The target is a bacterial DUF3047 domain-containing protein.

Target sequence: MRPNMLARMLVILCALLPVTSARAEGGAVLEVGKFSASEPGTSLPDGWMPLTFKKIPRLTTYELVKDEAQVVVKAMSDASASGLTKEIRIDPKEFPIVRWRWKVQNLLQKSDATRKDGDDYPARLYITFEYDPDKVSFGKKLKYKAGQALFGDIPIGAINYVWETKTPVGAMIDNAYTDFVKMVVVESGPQKLGAWIEESRNIYEDYKKAFGEEPPMINGIAIMSDTDNTKERATAYYGDIVFMKSR

Starting minibinder sequence: MKRISKAEFERTRDEFYAQDPPYRFIQIEVDGERYIVQALRLNGQTVIAGANPETEDVAFFLATDADIQ

Predicted complex (target, then binder):
Amino acid sequence: MRPNMLARMLVILCALLPVTSARAEGGAVLEVGKFSASEPGTSLPDGWMPLTFKKIPRLTTYELVKDEAQVVVKAMSDASASGLTKEIRIDPKEFPIVRWRWKVQNLLQKSDATRKDGDDYPARLYITFEYDPDKVSFGKKLKYKAGQALFGDIPIGAINYVWETKTPVGAMIDNAYTDFVKMVVVESGPQKLGAWIEESRNIYEDYKKAFGEEPPMINGIAIMSDTDNTKERATAYYGDIVFMKSR
Amino acid sequence: MKRISKAEFERTRDEFYAQDPPYRFIQIEVDGERYIVQALRLNGQTVIAGANPETEDVAFFLATDADIQ
Repeated sequence: MRPNMLARMLVILCALLPVTSARAEGGAVLEVGKFSASEPGTSLPDGWMPLTFKKIPRLTTYELVKDEAQVVVKAMSDASASGLTKEIRIDPKEFPIVRWRWKVQNLLQKSDATRKDGDDYPARLYITFEYDPDKVSFGKKLKYKAGQALFGDIPIGAINYVWETKTPVGAMIDNAYTDFVKMVVVESGPQKLGAWIEESRNIYEDYKKAFGEEPPMINGIAIMSDTDNTKERATAYYGDIVFMKSR
Repeated sequence: MKRISKAEFERTRDEFYAQDPPYRFIQIEVDGERYIVQALRLNGQTVIAGANPETEDVAFFLATDADIQ
């Protein structure tokens, strides 16, 4: 039984609401997750904090480790769910490209993006978007007001890039719990397990495709490895995460 | 469909969080007023939060499957 999928979304939102965020610089690259500049250990890089869920007591462990001469985040999930999150403020029109790398050691047998009891992933990256009443349609504003009453403080939308077991790469799937979150399958199946894979997405275009509107400001980012629904184990590694003006 | 207090909504919502998938509706009408809604469903009952497009106020409802059809 999984009591708190909606609470996971709510906690991400709460962690992303304080206004002091990583400052956007005028260069071509914003290094929002520069884990390679950290020392090994359990101390988090500046601006990163735990993302926990009140009703999910088993936490995924996150540790900065050396892998192939770089410091990266190692996630070990054991029937657990938690993540790491950072408040940011990025204009997706100016910095539409998000790039990251990750390494997944294993798939989850029961993972399935189309099912609530399969909503676990060895690795995922969340990008969240600020509610701006001046930039959303009137109908979306009303949807947000109703959603806020139901879910608490939430983004207007979130994109969840996942490594899936069966669903094909490129699938864009409504979240089983909320239409404020769109799942985007960027890797699927076992063929690339154990290897560092670099991902590059146009978050501006992905948001337009997912939600049918121009994206507002990005206000948050999170990584999460979770197995609390499937009761499985997963090991994944996350390298540096950047936003860029162009590919 | 029965209008409920915010406190009853929050208690029922918290129970529904522990369980099965929410229903989603685009819109409902109750007593001549229209609402844009979000909802959670459990065991034939649905807890609803609805924003009134005229006032932008949020109201809370509890519905059965019969109320929704």

Every structure and outcome here comes from computation rather than measurement.

## Step 1: Strands 1 and 4

R24K+E56T+V58D replaces binder R24, which hydrogen-bonds to the target's N175 backbone, E56, which forms a salt bridge with target K141, and V58, which touches target K145. Predicted binding under these substitutions is impaired. The variant cannot be placed reliably. Losing the salt bridge may matter, but the three effects are inseparable.

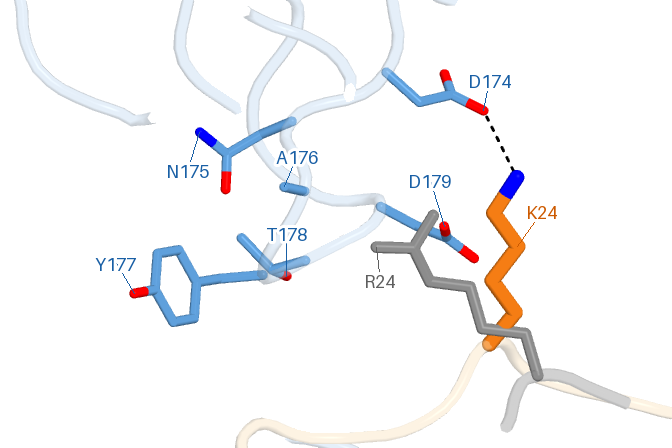
R24K is shown with the old side chain in gray, the new one in orange, and target residues D174 through D179 in blue. These views use one predicted model apiece and draw its polar contacts as dashes; the text goes by what most predictions agree on, which may be fewer bonds.

## Step 2: Position 38

Q38I changes a strand 2 glutamine lying against target A146, G147, L150 and F180. So here's the deal with this variant: it is predicted to bind worse. No dependable complex emerges. Perhaps isoleucine, branched close to the backbone, fits less easily against the target helix than flexible glutamine.

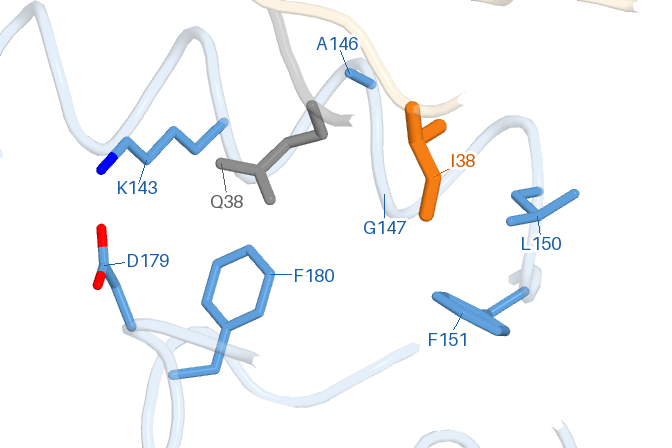
Q38I is shown beside target A146, G147, L150 and F180.

## Step 3: Strands 2 and 4

In I36K+A39L+E56P, the original I36 contacts target L142 and K143, A39 grazes target L150, and E56 pairs with target K141. When these substitutions enter the working design, modelled binding declines, so the starting sequence stays. The binding mode is uncertain, though lysine could repel target K143 and proline could disrupt strand 4.

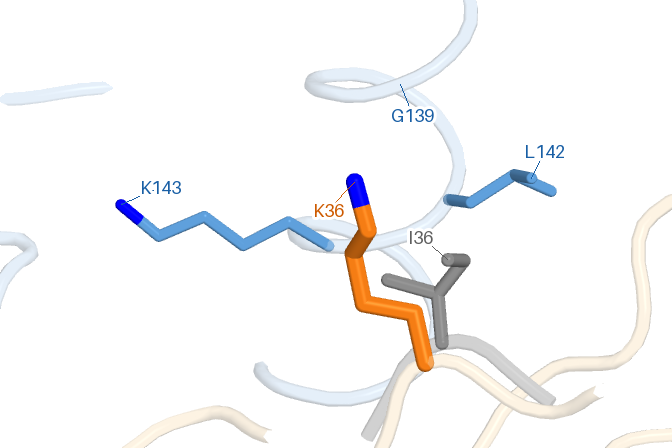
I36K is overlaid on the earlier design's pose, near target G139, L142 and K143.

## Step 4: Position 53

P53V replaces a loop proline that only brushes target F138 and L142. Predicted binding under P53V is greatly improved, and this becomes the working design.

V53 rests against target L142, probably covering that hydrophobic side chain better while relieving the backbone constraint of proline. The interface also shifts farther away: binder D20 gains a salt bridge to target K116, while binder R13 loses its contacts with target A149 and L150.

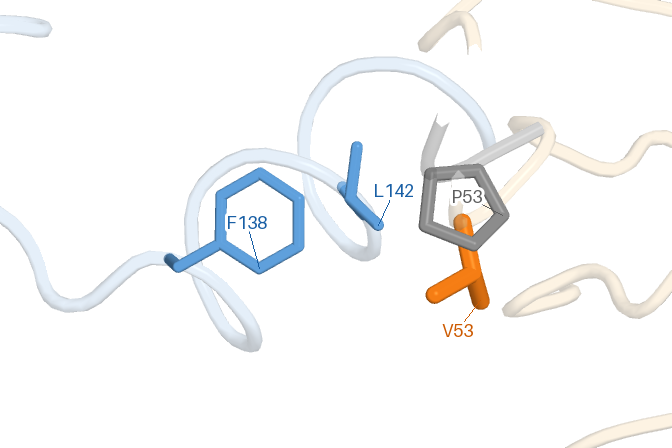
P53V is shown with target F138 and L142.

## Step 5: Helix 1 and the sheet

Y17I+V37R+A49I alters helical Y17, now touching target R2 and K55, V37, which skims target A146, and A49, which sits against target A146 and L150. This variant is expected to bind far worse. Its placement is unresolved, but isoleucine may be too large for the space alanine occupies against the target helix.

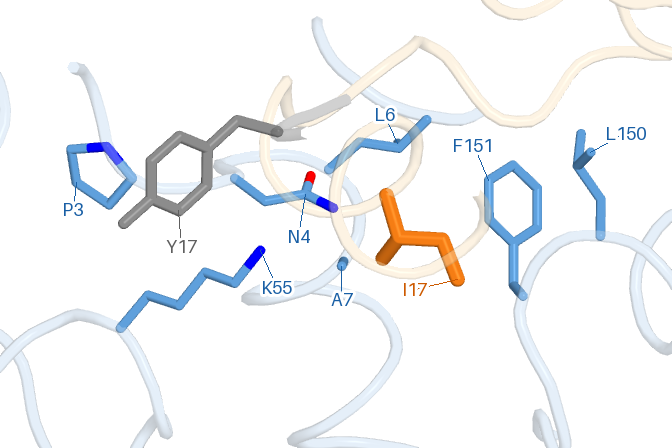
Y17I is overlaid on the earlier design's pose, with target residues including L6, K55, L150 and F151.

## Step 6: Three tyrosines

A18Y+Q38Y+L40Y replaces A18, marginally in contact with target N4, Q38, against target A146, G147 and F180, and L40, against target L150 and F151. When the tyrosines are introduced, computed binding declines.

Y18 stays peripheral, Y38 adds a hydrogen bond to target D179, and Y40 retains only target L150. Binder A49 loses its contacts, suggesting that the larger rings prop the sheet away from the target helix.

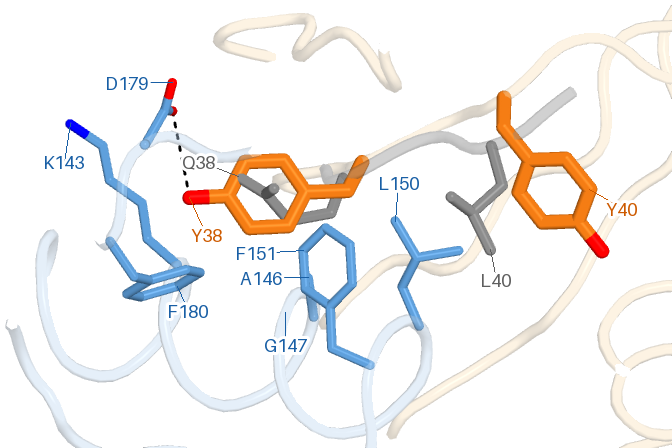
Q38Y+L40Y is shown with target A146, L150, F151, D179 and F180.

## Step 7: Positions 17, 37 and 49

Y17R+V37A+A49T revisits Y17, beside target R2 and K55, along with V37 and A49, which meet target A146 faintly and closely, respectively. Predicted binding under this combination is severely impaired.

R17 and A37 make no persistent contact, while T49 hydrogen-bonds to the target's A146 backbone. Binder Q38 loses target A146 and G147, so the new bond may come with a poorer fit nearby.

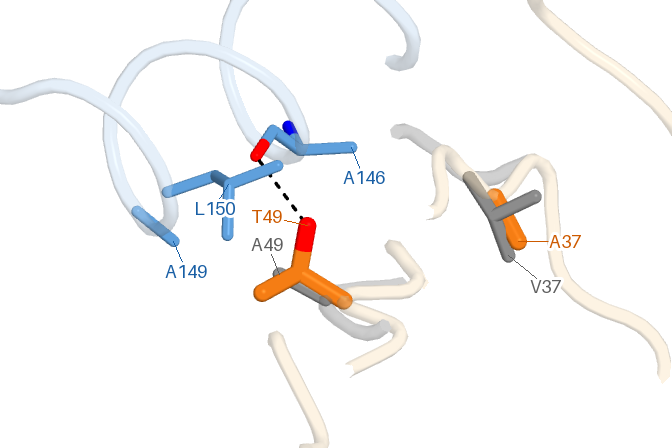
A49T+V37A is shown with target A146, A149 and L150.

## Step 8: Three aromatics

Y17W+A49F+E56Y changes Y17, near target R2 and K55, A49, against target A146 and L150, and E56, which now forms salt bridges with both target K141 and K145. The prediction for this variant is much weaker binding. There is no trustworthy structure, but crowding at position 49 and lost charge pairing at 56 are both plausible causes.

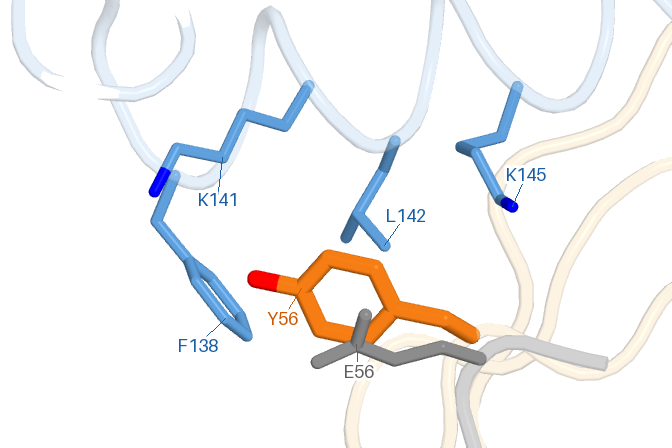
E56Y is shown among target F138, K141, L142 and K145.

## Step 9: Position 40

L40E replaces the strand 2 leucine that meets target L150 and F151. When it enters the working design, modelled binding falls sharply. The binder has no well-defined position, and the likely problem is the cost of stripping water from a carboxylate beside two hydrophobic side chains.

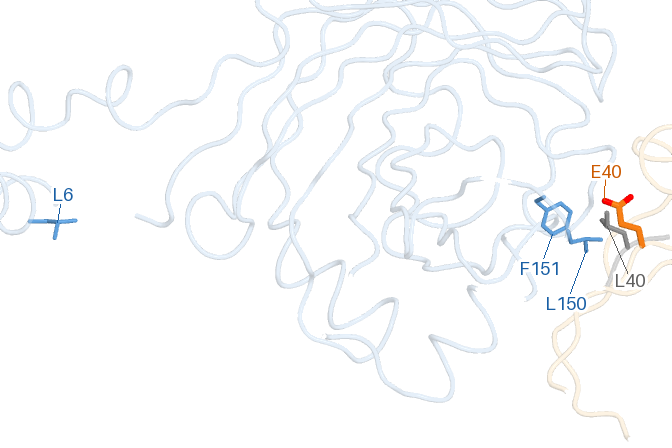
L40E is shown with target L6, L150 and F151.

## Step 10: From helix 1 to strand 1

Y17F+P21A+P22D removes the hydroxyl from Y17, beside target R2 and K55, and replaces two prolines that lack stable target contacts. Predicted binding under these substitutions is improved, and all three are carried forward.

F17 settles against target L150 and F151. Target K116 gains a hydrogen bond with binder A21's backbone and a salt bridge with binder D22. Binder R13 also recovers its contacts. Both hydrophobic burial and charge pairing could contribute, and no single substitution can take the credit.

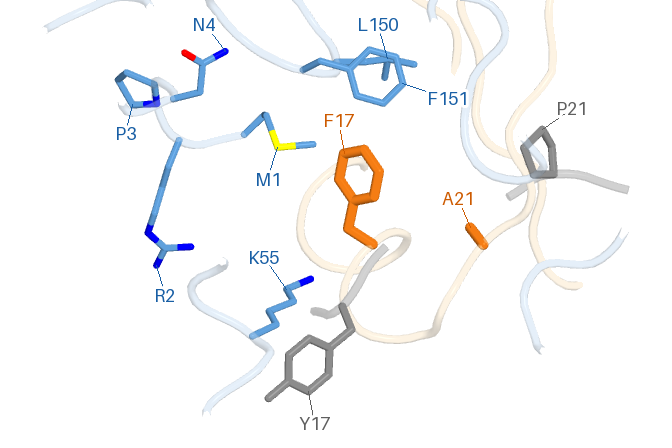
Y17F+P21A is shown with target residues including R2, K55, L150 and F151.

## Step 11: Position 13

R13G removes a helix 1 side chain that hydrogen-bonds to the target's A149 backbone and lies along target L150. Here's the deal with R13G: it is predicted to bind far worse. Glycine keeps neither contact, and binder F9, D20 and A21 lose interactions too. Arginine probably anchors this region, although glycine may also loosen the helix.

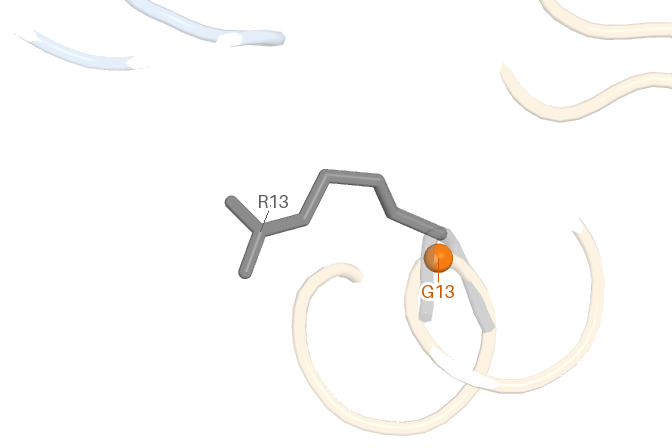
R13G is shown with the old binder laid onto the new pose and no target residue close enough to draw.

## Step 12: Positions 38, 40 and 56

Q38N+L40M+E56Y alters Q38, against target A146, G147 and F180, L40, against target L150, and E56, paired with target K141 and K145. When these are introduced, computed binding drops steeply. The geometry is uncertain, but asparagine may be too short, and tyrosine cannot supply glutamate's charge.

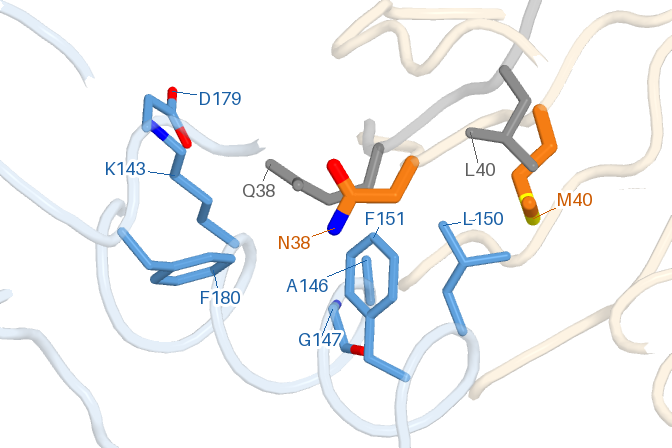
Q38N+L40M is shown with target A146, G147, L150, F151 and F180.

## Step 13: Positions 18, 40 and 51

A18Q+L40S+A51K replaces A18, just within reach of target K55, and L40 and A51, which cover target L150 and L142, respectively. Modelled binding under this set is badly impaired. No reliable arrangement is found, possibly because polar side chains now face both target leucines.

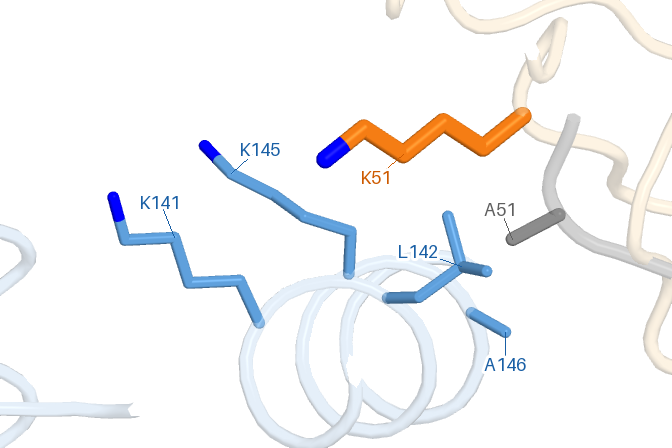
A51K is shown with target K141, L142, K145 and A146.

## Step 14: Position 23

Y23L changes a strand 1 tyrosine that spans target L150, F151, Y177 and T178 and hydrogen-bonds to target D179. This variant is expected to bind about the same, and the working design keeps Y23. Leucine still touches target F151, Y177 and T178, suggesting that this coverage matters more than the hydrogen bond.

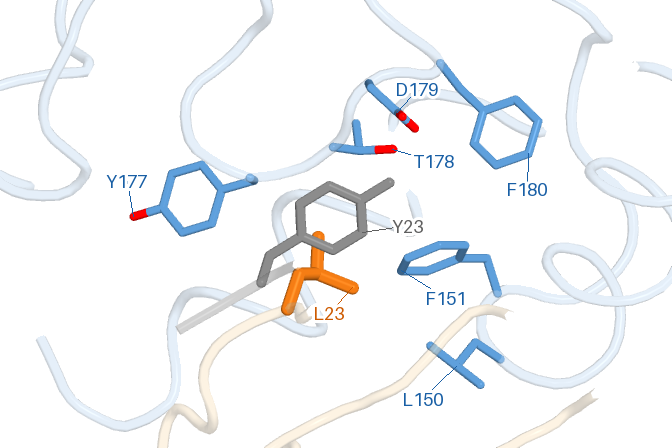
Y23L is shown with target L150, F151 and Y177 through F180.

## Step 15: Position 58

V58F enlarges a strand 4 residue resting on target K145. When it enters the working design, predicted binding declines sharply. F58 still touches target K145, and binder Q38 gains a hydrogen bond to the target's K143 backbone, so the contacts do not explain the loss.

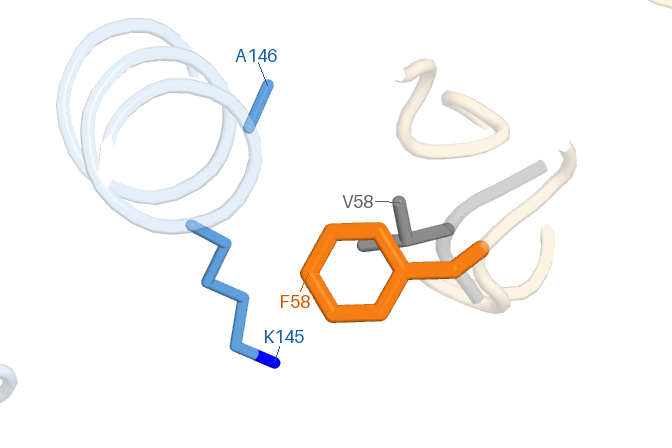
V58F is shown beside target K145 and A146.

## Step 16: Helix 1 and strand 2

R13E+F17I+Q38N replaces R13, on target A149 and L150, F17, on target L150 and F151, and Q38, on target A146, G147 and F180. Computed binding under these substitutions is greatly impaired. The complex cannot be modelled with confidence. Losing arginine is a reasonable suspect given R13G, but the other changes may contribute.

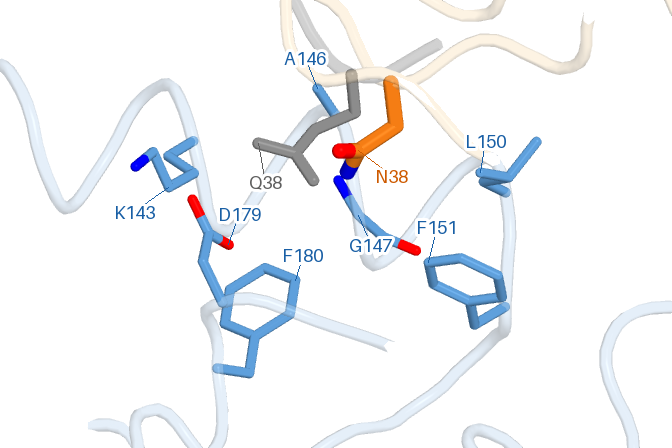
Q38N is shown with target K143, A146, G147 and F180.

## Step 17: Two loops and strand 1

D20G+F25S+E54D changes D20, which holds target K116 through a salt bridge and a backbone hydrogen bond, F25, against target K143, and E54, which has no lasting contact. This variant is predicted to bind better and becomes the working design.

G20 keeps the backbone bond, S25 hydrogen-bonds to target D179, and D54 remains uninvolved. Binder Q38 now reaches target K143. The smaller serine may allow a closer fit while binder D22 supplies the charge partner for target K116, but these effects are not isolated.

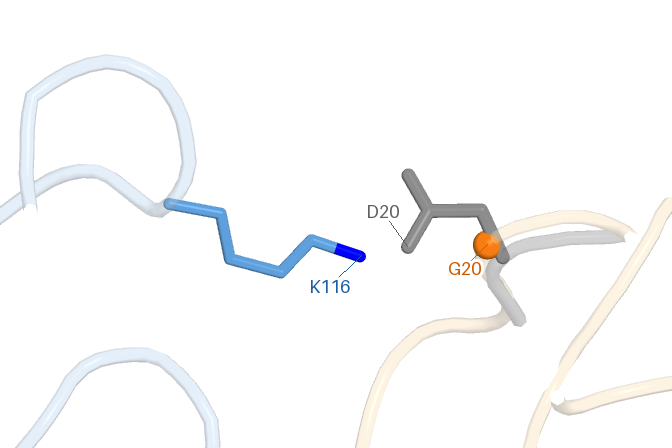
D20G is shown with target K116.

## What the predictions favor

The best design overall carries Y17F+D20G+P21A+P22D+F25S+P53V+E54D. It has a confidently modelled interface and is predicted to bind far better than the start.

Final sequence: MKRISKAEFERTRDEFFAQGADYRSIQIEVDGERYIVQALRLNGQTVIAGANVDTEDVAFFLATDADIQ

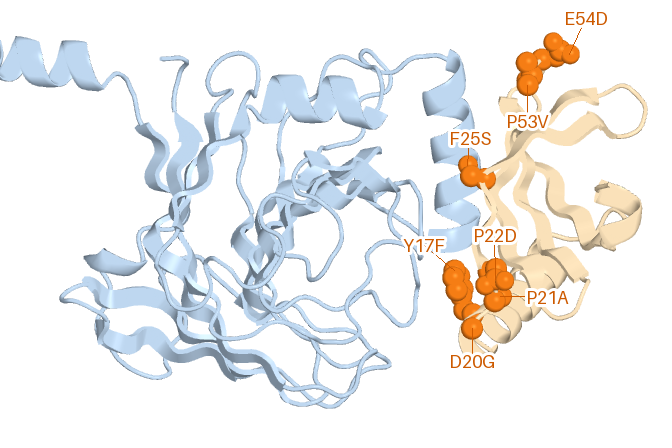
The final complex is shown with the target in pale blue, the binder in pale orange, and side chains that differ from the start as orange spheres.

The predictions favor a close, largely hydrophobic fit along the target's helical stretch from F138 to F151. Binder F9, F17, L40 and F60 cover target A149, L150 and F151, while binder I36, A51 and V53 surround target L142. Between them, the preferred fit uses glutamine at 38 and alanine at 49. Single substitutions give the clearest support for R13, Q38, L40, V53 and V58, and position 23 accepts tyrosine or leucine.

Around that core, the favored design matches polar groups: binder R13 to the target's A149 backbone, E56 to target K141 and K145, D22 and the preceding backbone to target K116, and Y23 and S25 to target D179.

The predictions argue against glutamate at binder position 40, glycine at 13, isoleucine at 38 and phenylalanine at 58. More tentatively, since these changes come only in combinations, they favor keeping 49 small, keeping 56 acidic, and avoiding lysine at 36 and 51.